# Editing a helical minibinder against a Brevibacterium protein

The starting design was a 74-residue minibinder with two helices resting against a helicase associated domain-containing protein from Brevibacterium.

Target sequence, possibly one domain of the protein: MGRGRVDFDRGIARVASYAREHGHANPKAGEVWLDWQVGTWVANLRLKYRRGELSAEQIADAEQTGVRLVPPYRDPKPRPPTRAEKREALFHSRLDQLEEFHRTHHHINVRQLVGVEGWDTAGRWVARLRYSYRRGELPASVVARAESMGIVWQPGKGARVSAVAISGGVPRQSDEIARLRKFAKSTAPQTRADPVSRGDFLTGSHRK

Starting binder: SEEDEDEAEELQGVLSVLVEDIVKAIENFIEKVEKNGASEDAVKDFRKELRDLIKEFNPAYIDYLEVQRRIAAQ

A model of the two together, with the target as the first chain:
């Protein structure tokens, strides 16, 4: 702090200058600016406020700079996410990418199909979801959302299940499902796994 | 067996996505460094992100190798 008895008017003027440069008057605790302990000064100002040691004029002057004298002293910031929260957000981000497929097909059991641009990554990603589920490593929110989007958790079986089977027999886009099956047959190494290229849309592999 | 082949195919997809995420993490870090320099915070964040991805990659890779061994033994 400036000598804890630094002239109040001088400190307020310096905080006003800080606010003009930084867009706010609520520095971090311990922050130093222009060789001045601005963070400590503001913290002590708040302490004096709490103790009733500021006059009404001093309170008005402080508030005019943008200093907050009562908590919260700053707009809430998201704390840095934990590793678990980052992982959960990653899974939800991947489900966001599957929303268009879900809207059209009413499930997300995508396999990679050679020649179906934009869906080969989705099938690999669904494989990652299933693997994480099997290990017990999916957050409950991700499990619930994936289930609401029609995921089938068993490897391989999701690739063979149509939207009709998942929806309980009410076809919504039977013509598109038929096209996908026909396309999968024509492009898949259904006869075997090819190590050299992408698998079909319904296998979730690059090739056999 | 058919079950082993399905498992190998799924693990290959898992590994492929994780590799893509690792590459993206590296690319994002390089871009940060080019714009802002290699701050201690940027390096710390990158190291944590990379560590988390590797922790997920390693067991999937071990499972993949085991499945391939079972297939080859048949």
């Amino acid at each position: 702090m400036g000598r804890g008895r630094v002239d109040f008017d001088r400190g307020i003027a310096r905080v006003a200058s800080y606010a003009r440069e930084h867009g706010h008057a609520n520095p971090k605790a311990g922050e130093v600016w222009l060789d001045w302990q601005v963070g400590t000064w503001v913290a002590n100002l708040r302490l004096k406020y709490r103790r009733g040691e500021l006059s009404a004029e001093q309170i008005a002057d402080a508030e005019q700079t943008g200093v907050r004298l009562v908590p919260p002293y700053r707009d809430p910031k998201p704390r840095p996410p934990t590793r678990a929260e980052k992982r959960e957000a990653l899974f939800h981000s991947r489900l966001d990418q599957l929303e268009e497929f879900h809207r059209t097909h009413h499930h997300i059991n995508v396999r990679q199909l050679v020649g179906v641009e934009g869906w080969d990554t989705a099938g690999r990603w669904v494989a990652r979801l299933r693997y994480s589920y099997r290990r017990g490593e999916l957050p409950a929110s991700v499990v619930a959302r994936a289930e609401s989007m029609g995921i089938v958790w068993q490897p391989g079986k999701g690739a063979r299940v149509s939207a009709v089977a998942i929806s309980g027999g009410v076809p919504r886009q039977s013509d598109e499902i038929a096209r996908l099956r026909k396309f999968a047959k024509s492009t898949a190494p259904q006869t075997r796994a090819d190590p050299v290229s992408r698998g079909d849309f319904l296998t979730g592999s690059h090739r056999k | 067996s058919e079950e082993d082949e399905d498992e190998a195919e799924e693990l290959q997809g898992v590994l492929s996505v994780l590799v893509e995420d690792i590459v993206k993490a590296i690319e994002n870090f390089i871009e940060k460094v080019e714009k802002n320099g290699a701050s201690e915070d940027a390096v710390k964040d990158f190291r944590k992100e990379l560590r988390d991805l590797i922790k997920e990659f390693n067991p999937a890779y071990i499972d993949y190798l085991e499945v391939q061994r079972r297939i080859a033994a048949q």

All structures and outcomes here were model predictions, and none came from an experiment.

Binder helix 1 laid L11, V14, V17 and L18 along the target's R124, W125, A127, R128 and Y131, with acidic residues pairing with nearby arginines. Helix 2 reached the target's R83, R87, Y131 and R135. Each variant was made from, and compared with, the best design so far, called the parent sequence. All edits were to the binder.

## Helix 1 and the edges of the interface

The first variant combined G13A and D21N in helix 1. G13 had grazed the target's R124, and D21 had formed salt bridges with its R94 and R128. The short version: likely worse binding. The variant could not be placed reliably on the target. Removing a negative charge beside these arginines was a plausible cause, though G13A may have contributed.

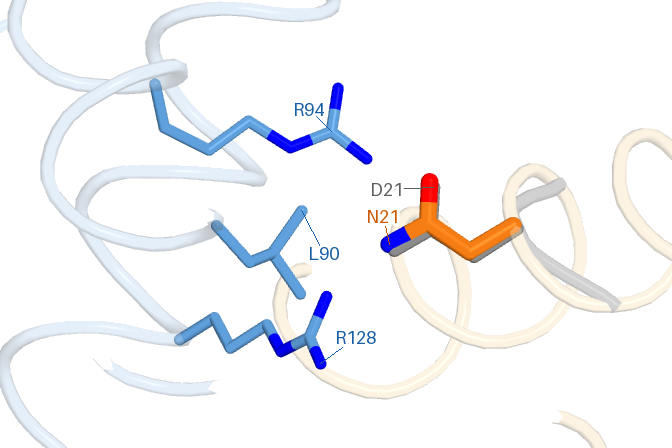
D21N near the target's L90, R94 and R128, with the old side chain gray, the new one orange and target residues blue. In every panel, a dashed line is a polar contact in that particular model; some don't hold up in repeat predictions, and the text doesn't count them.

E5Y and L15M changed helix 1 residues that had no lasting contact with the target. The predicted verdict was a gain. The binder shifted, but neither new side chain found a steady partner, so the contacts did not explain the result. Both edits entered the parent sequence.

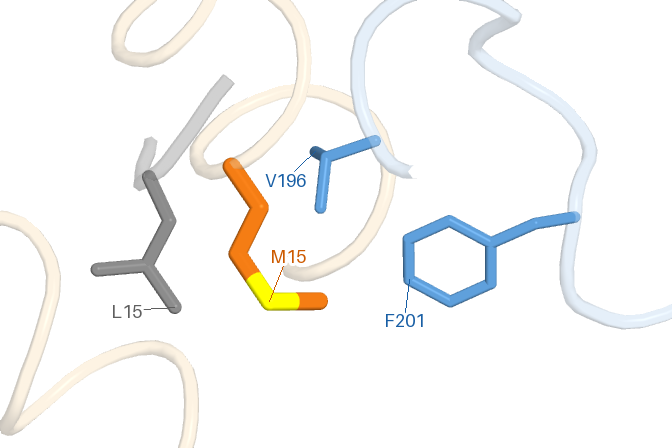
L15M with the target's V196 and F201.

F29Y added a hydroxyl to a helix 1 ring that lay off the interface. Following this edit, the binder was expected to hold the target about as tightly as before. The pose moved, but Y29 also stayed clear of the target, and the edit was not kept.

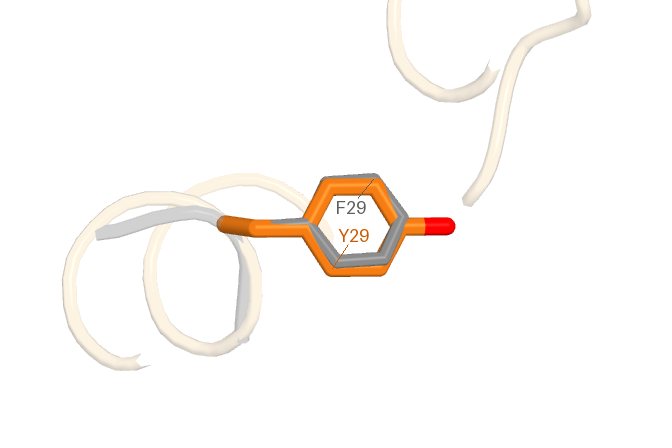
F29Y, with no target residue close enough to draw.

Next came D6Y and L53Y. D6 had touched the target's G156 and paired with its R160, while L53, in helix 2, had brushed R128. In short, likely no change in binding. Y6 only skimmed the target's I166, Y53 skimmed L90 and R128, and binder E10 slipped off P155. The salt bridge at position 6 seemed dispensable here, but the rings offered no net benefit and were dropped.

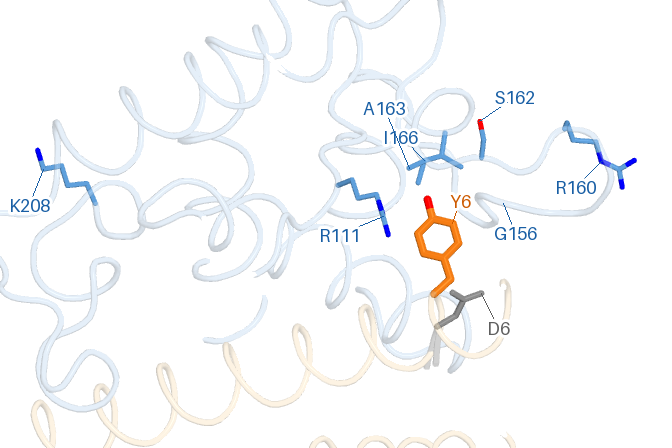
D6Y amid target residues including G156, R160 and I166.

E27G removed a helix 1 side chain with no regular target partner. The computed verdict was neutral. G27 made no steady contact either, and although glycine can loosen a helix, no cost showed. The parent sequence stood.

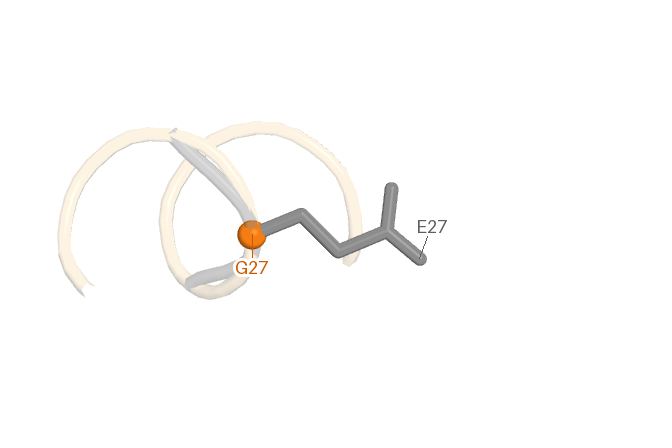
E27G, with no target residue within drawing range.

## The arginine-rich face of the target

E10Y replaced a helix 1 glutamate that had rested on the target's A127 and P155 and formed salt bridges with R130 and R134. After this edit, the binder was predicted to bind far less tightly. No dependable pose emerged. A neutral ring could not replace the charge pairing and may also have crowded the site.

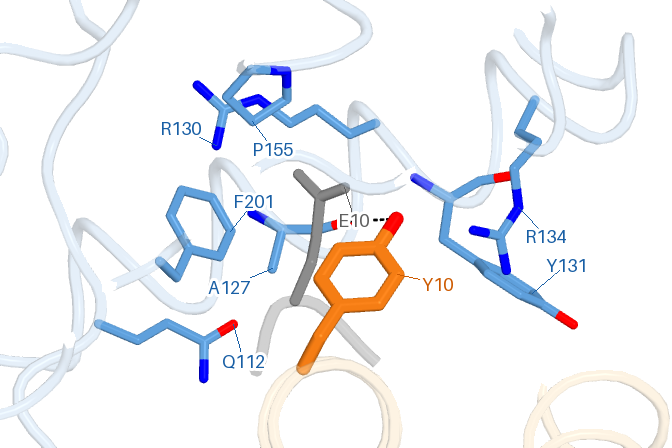
E10Y among target residues including A127, R130, R134 and P155.

Q12T and E20K were tried together in helix 1. Q12 had no steady partner, whereas E20 had paired with the target's R124. The upshot was likely unchanged binding. T12 remained unengaged, and K20 put a positive charge near R124. Tolerance of that reversal suggested that the E20 salt bridge mattered little, but neither edit was retained.

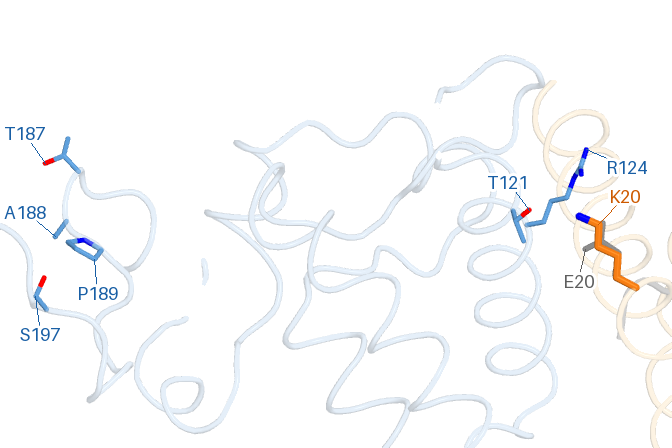
E20K beside target residues including T121 and R124.

E10V returned to the glutamate held by the target's R130 and R134. The modelled verdict was a loss. V10 made only glancing contact with the target's Q112 and A127. In the shifted pose, binder E3 paired with K157 and binder E9 met V114, but these apparently could not make up for the missing salt bridges.

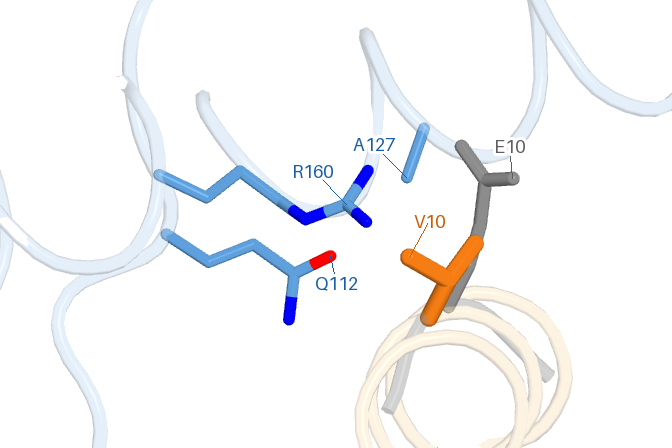
E10V with the target's Q112, A127 and R160.

E2S and E10N changed an unengaged helix 1 residue and that same arginine-bound glutamate. With these edits, the binder was expected to bind less tightly. Its position on the target became uncertain. E2S could not be excluded as a cause, but aromatic, branched and polar replacements for E10 had now all fared worse, pointing to a need for its charge.

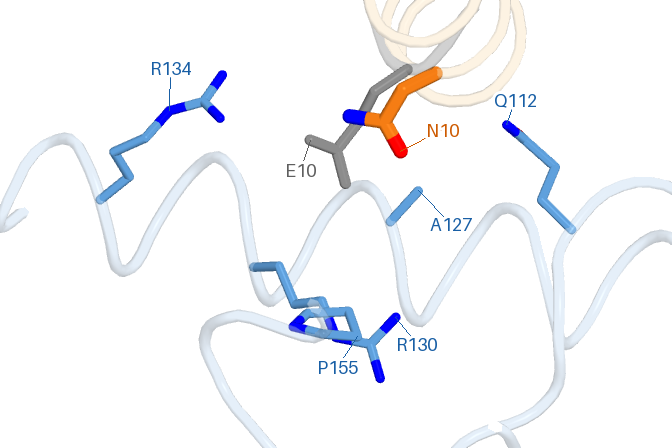
E10N near the target's Q112, A127, R130, R134 and P155.

## The surface around target R128

L18W and E56I altered both helices. L18 had leaned on the target's R128, while E56 had formed salt bridges with R87 and R128 and a hydrogen bond to S132. The short version: likely much worse binding. No convincing complex was obtained. Tryptophan may have been too bulky, and isoleucine could not make those polar bonds, but the two effects were not separated.

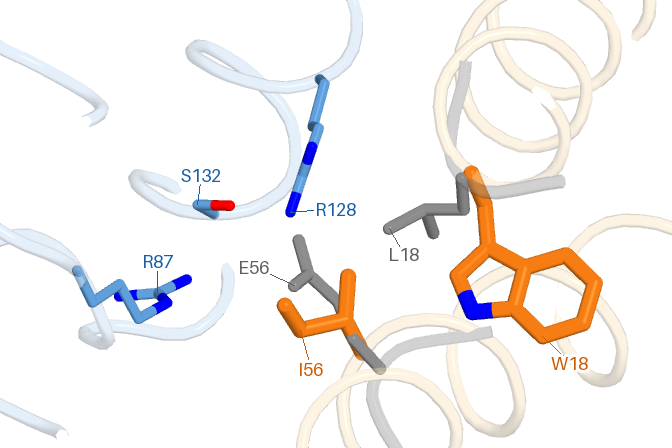
E56I and L18W with the target's R87, R128 and S132.

The next variant carried V17P and Q68S. V17 had nestled against the target's R124, W125 and R128, while Q68, in helix 2, had no stable contact. The predicted verdict was a large loss. The binder found no reliable placement. Proline lacks the backbone NH needed within a helix, making V17P the likelier cause, though it was not tested alone.

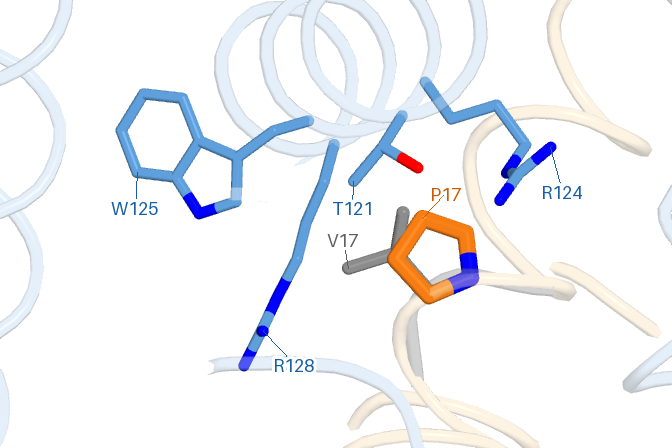
V17P with the target's T121, R124, W125 and R128.

V14A trimmed a helix 1 side chain that had sat against the target's A127 and Y131. Following this edit, the binder was predicted to bind far more tightly. A14 kept the Y131 contact, and the smaller side chain probably let the helix settle better. Binder D6 and E9 gained salt bridges with the target's R111, although D21 lost its bridge to R128 and E56 neared the like-charged E137. V14A joined the parent sequence.

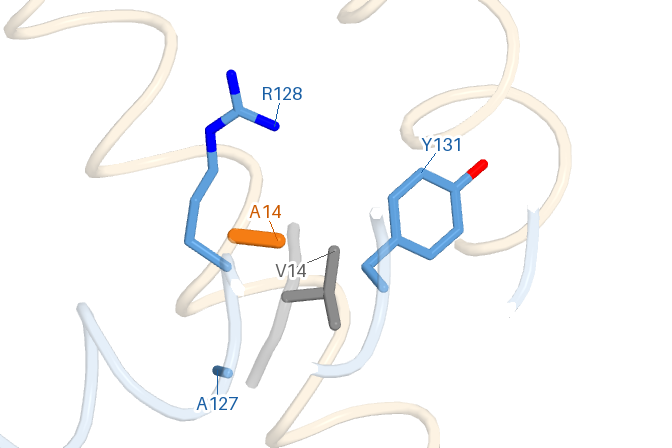
V14A against the target's A127, R128 and Y131.

V17E put an acid in place of the valine lying on the target's R124, W125 and R128. In brief, likely worse binding. Yet E17 formed salt bridges with R94 and R124 and a hydrogen bond to W125, and binder D21 regained R128. The contacts alone did not explain the loss, but partly burying a charge may have cost more than the new bonds repaid.

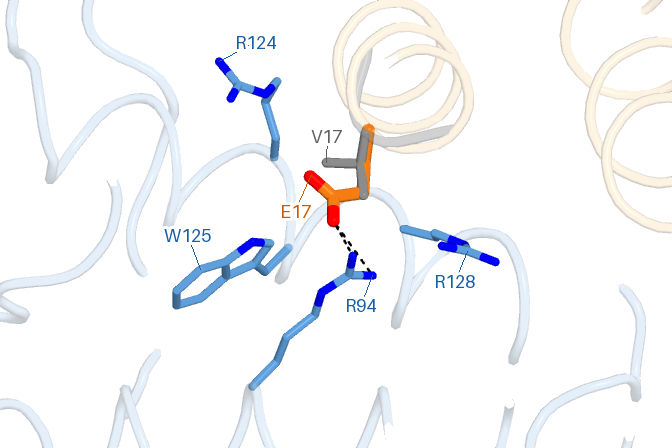
V17E with the target's R94, R124, W125 and R128.

D6T and D21V removed acids from helix 1. D6 had paired with the target's R111 and touched G156, and D21 had paired with R94. The computed verdict was a loss. T6 rested on the target's P155, V21 hardly reached R128, and binder E10 lost some contact with R130. Since position 6 had earlier given up its charge without net harm, D21V was the stronger suspect.

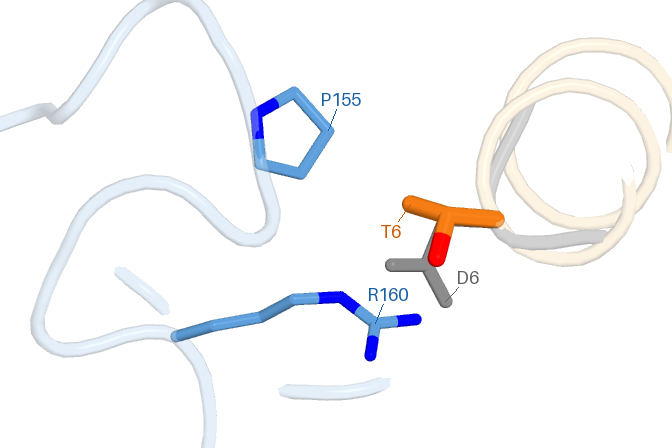
D6T near the target's P155 and R160.

## Target Y131 and the flanking contacts

A60G removed a methyl group from helix 2, where A60 had touched the target's Y131 and hydrogen-bonded to it through the backbone. After this edit, tighter binding was expected. G60 kept that bond, binder M15 and the E56 backbone also engaged Y131, and A14 reached A127. The extra room probably seated the ring better, outweighing losses that included D63's hydrogen bond to Y131 and D6's bridge to R111. A60G was carried forward.

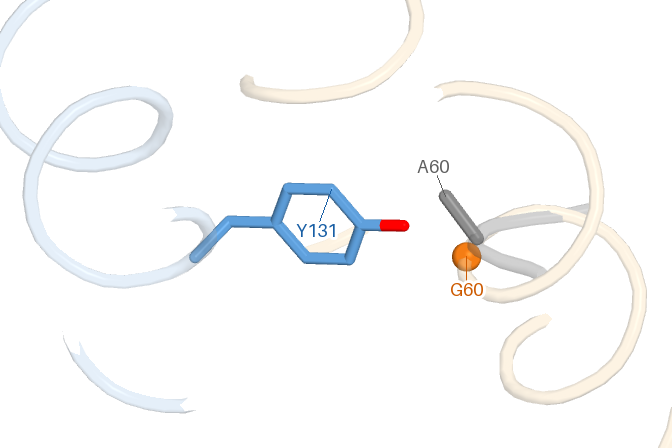
A60G beside the target's Y131.

E9V and D21E followed. E9 had touched the target's Q112, with a backbone hydrogen bond, and D21 had paired with R94. The short version: likely better binding. V9 preserved the Q112 contacts, while E21 bridged both R94 and R128 and lay against L90 and R94. Binder Y5 also met R160. The longer acid plausibly reached its partners better, though the credit could not be divided. Both edits entered the parent sequence.

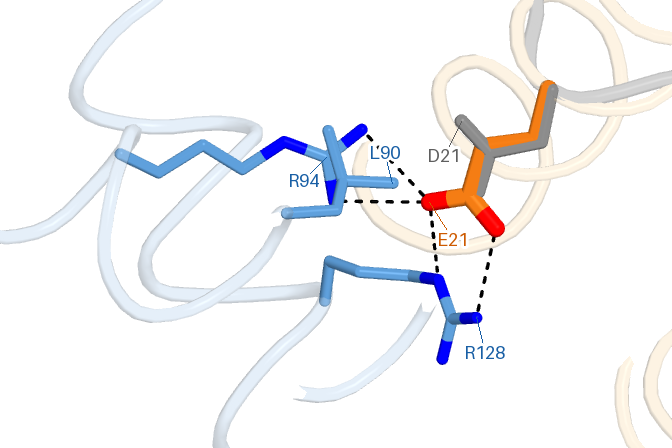
D21E with the target's L90, R94 and R128.

D6S and L11K changed helix 1 residues that had rested on the target's R160 and Y131, respectively. The predicted verdict was a large loss. No trustworthy pose remained. Lysine probably disrupted the nonpolar cover on Y131 and brought positive charge to an already basic surface, though D6S may have shared the blame.

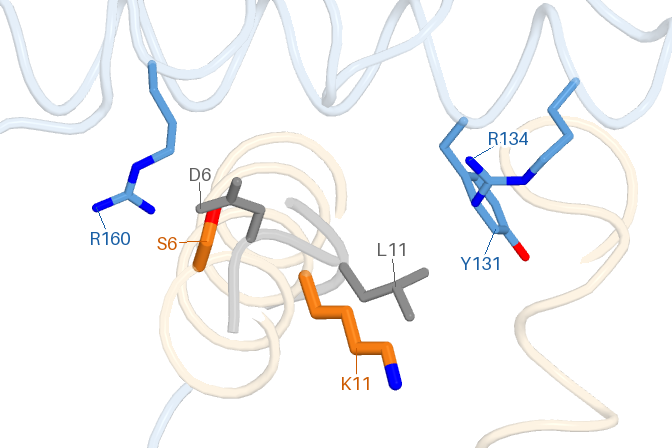
D6S and L11K near the target's Y131, R134 and R160.

## The whole interface

The best design carried E5Y, E9V, V14A, L15M, D21E and A60G. It had a confidently modelled interface and was predicted to bind far better than the starting design.

Final binder: SEEDYDEAVELQGAMSVLVEEIVKAIENFIEKVEKNGASEDAVKDFRKELRDLIKEFNPGYIDYLEVQRRIAAQ

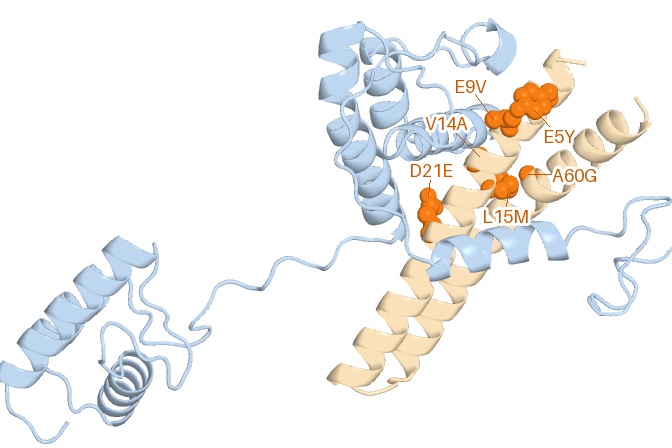
The final complex, with the target pale blue, the binder pale orange and side chains that differ from the start as orange spheres.

The predictions favored a close fit around the target's Y131, with small residues at binder positions 14 and 60 and nonpolar ones at 11, 15 and 18. They preferred valine at 17, against the target's R124, W125 and R128. They also favored well-placed acids: E10 by the target's R130 and, on the evidence of paired edits, E21 between R94 and R128 and E56 between R87 and R128. Binder Y61 contacted the target's A184 and T187 to P189, but was never varied.

Positions 27 and 29 tolerated the edits tried, as did 12 and 20 together. The predictions argued against neutralizing E10 or placing an acid at 17. With less certainty, they also disfavored proline at 17, lysine at 11, tryptophan at 18 and loss of the charge at 21 or 56.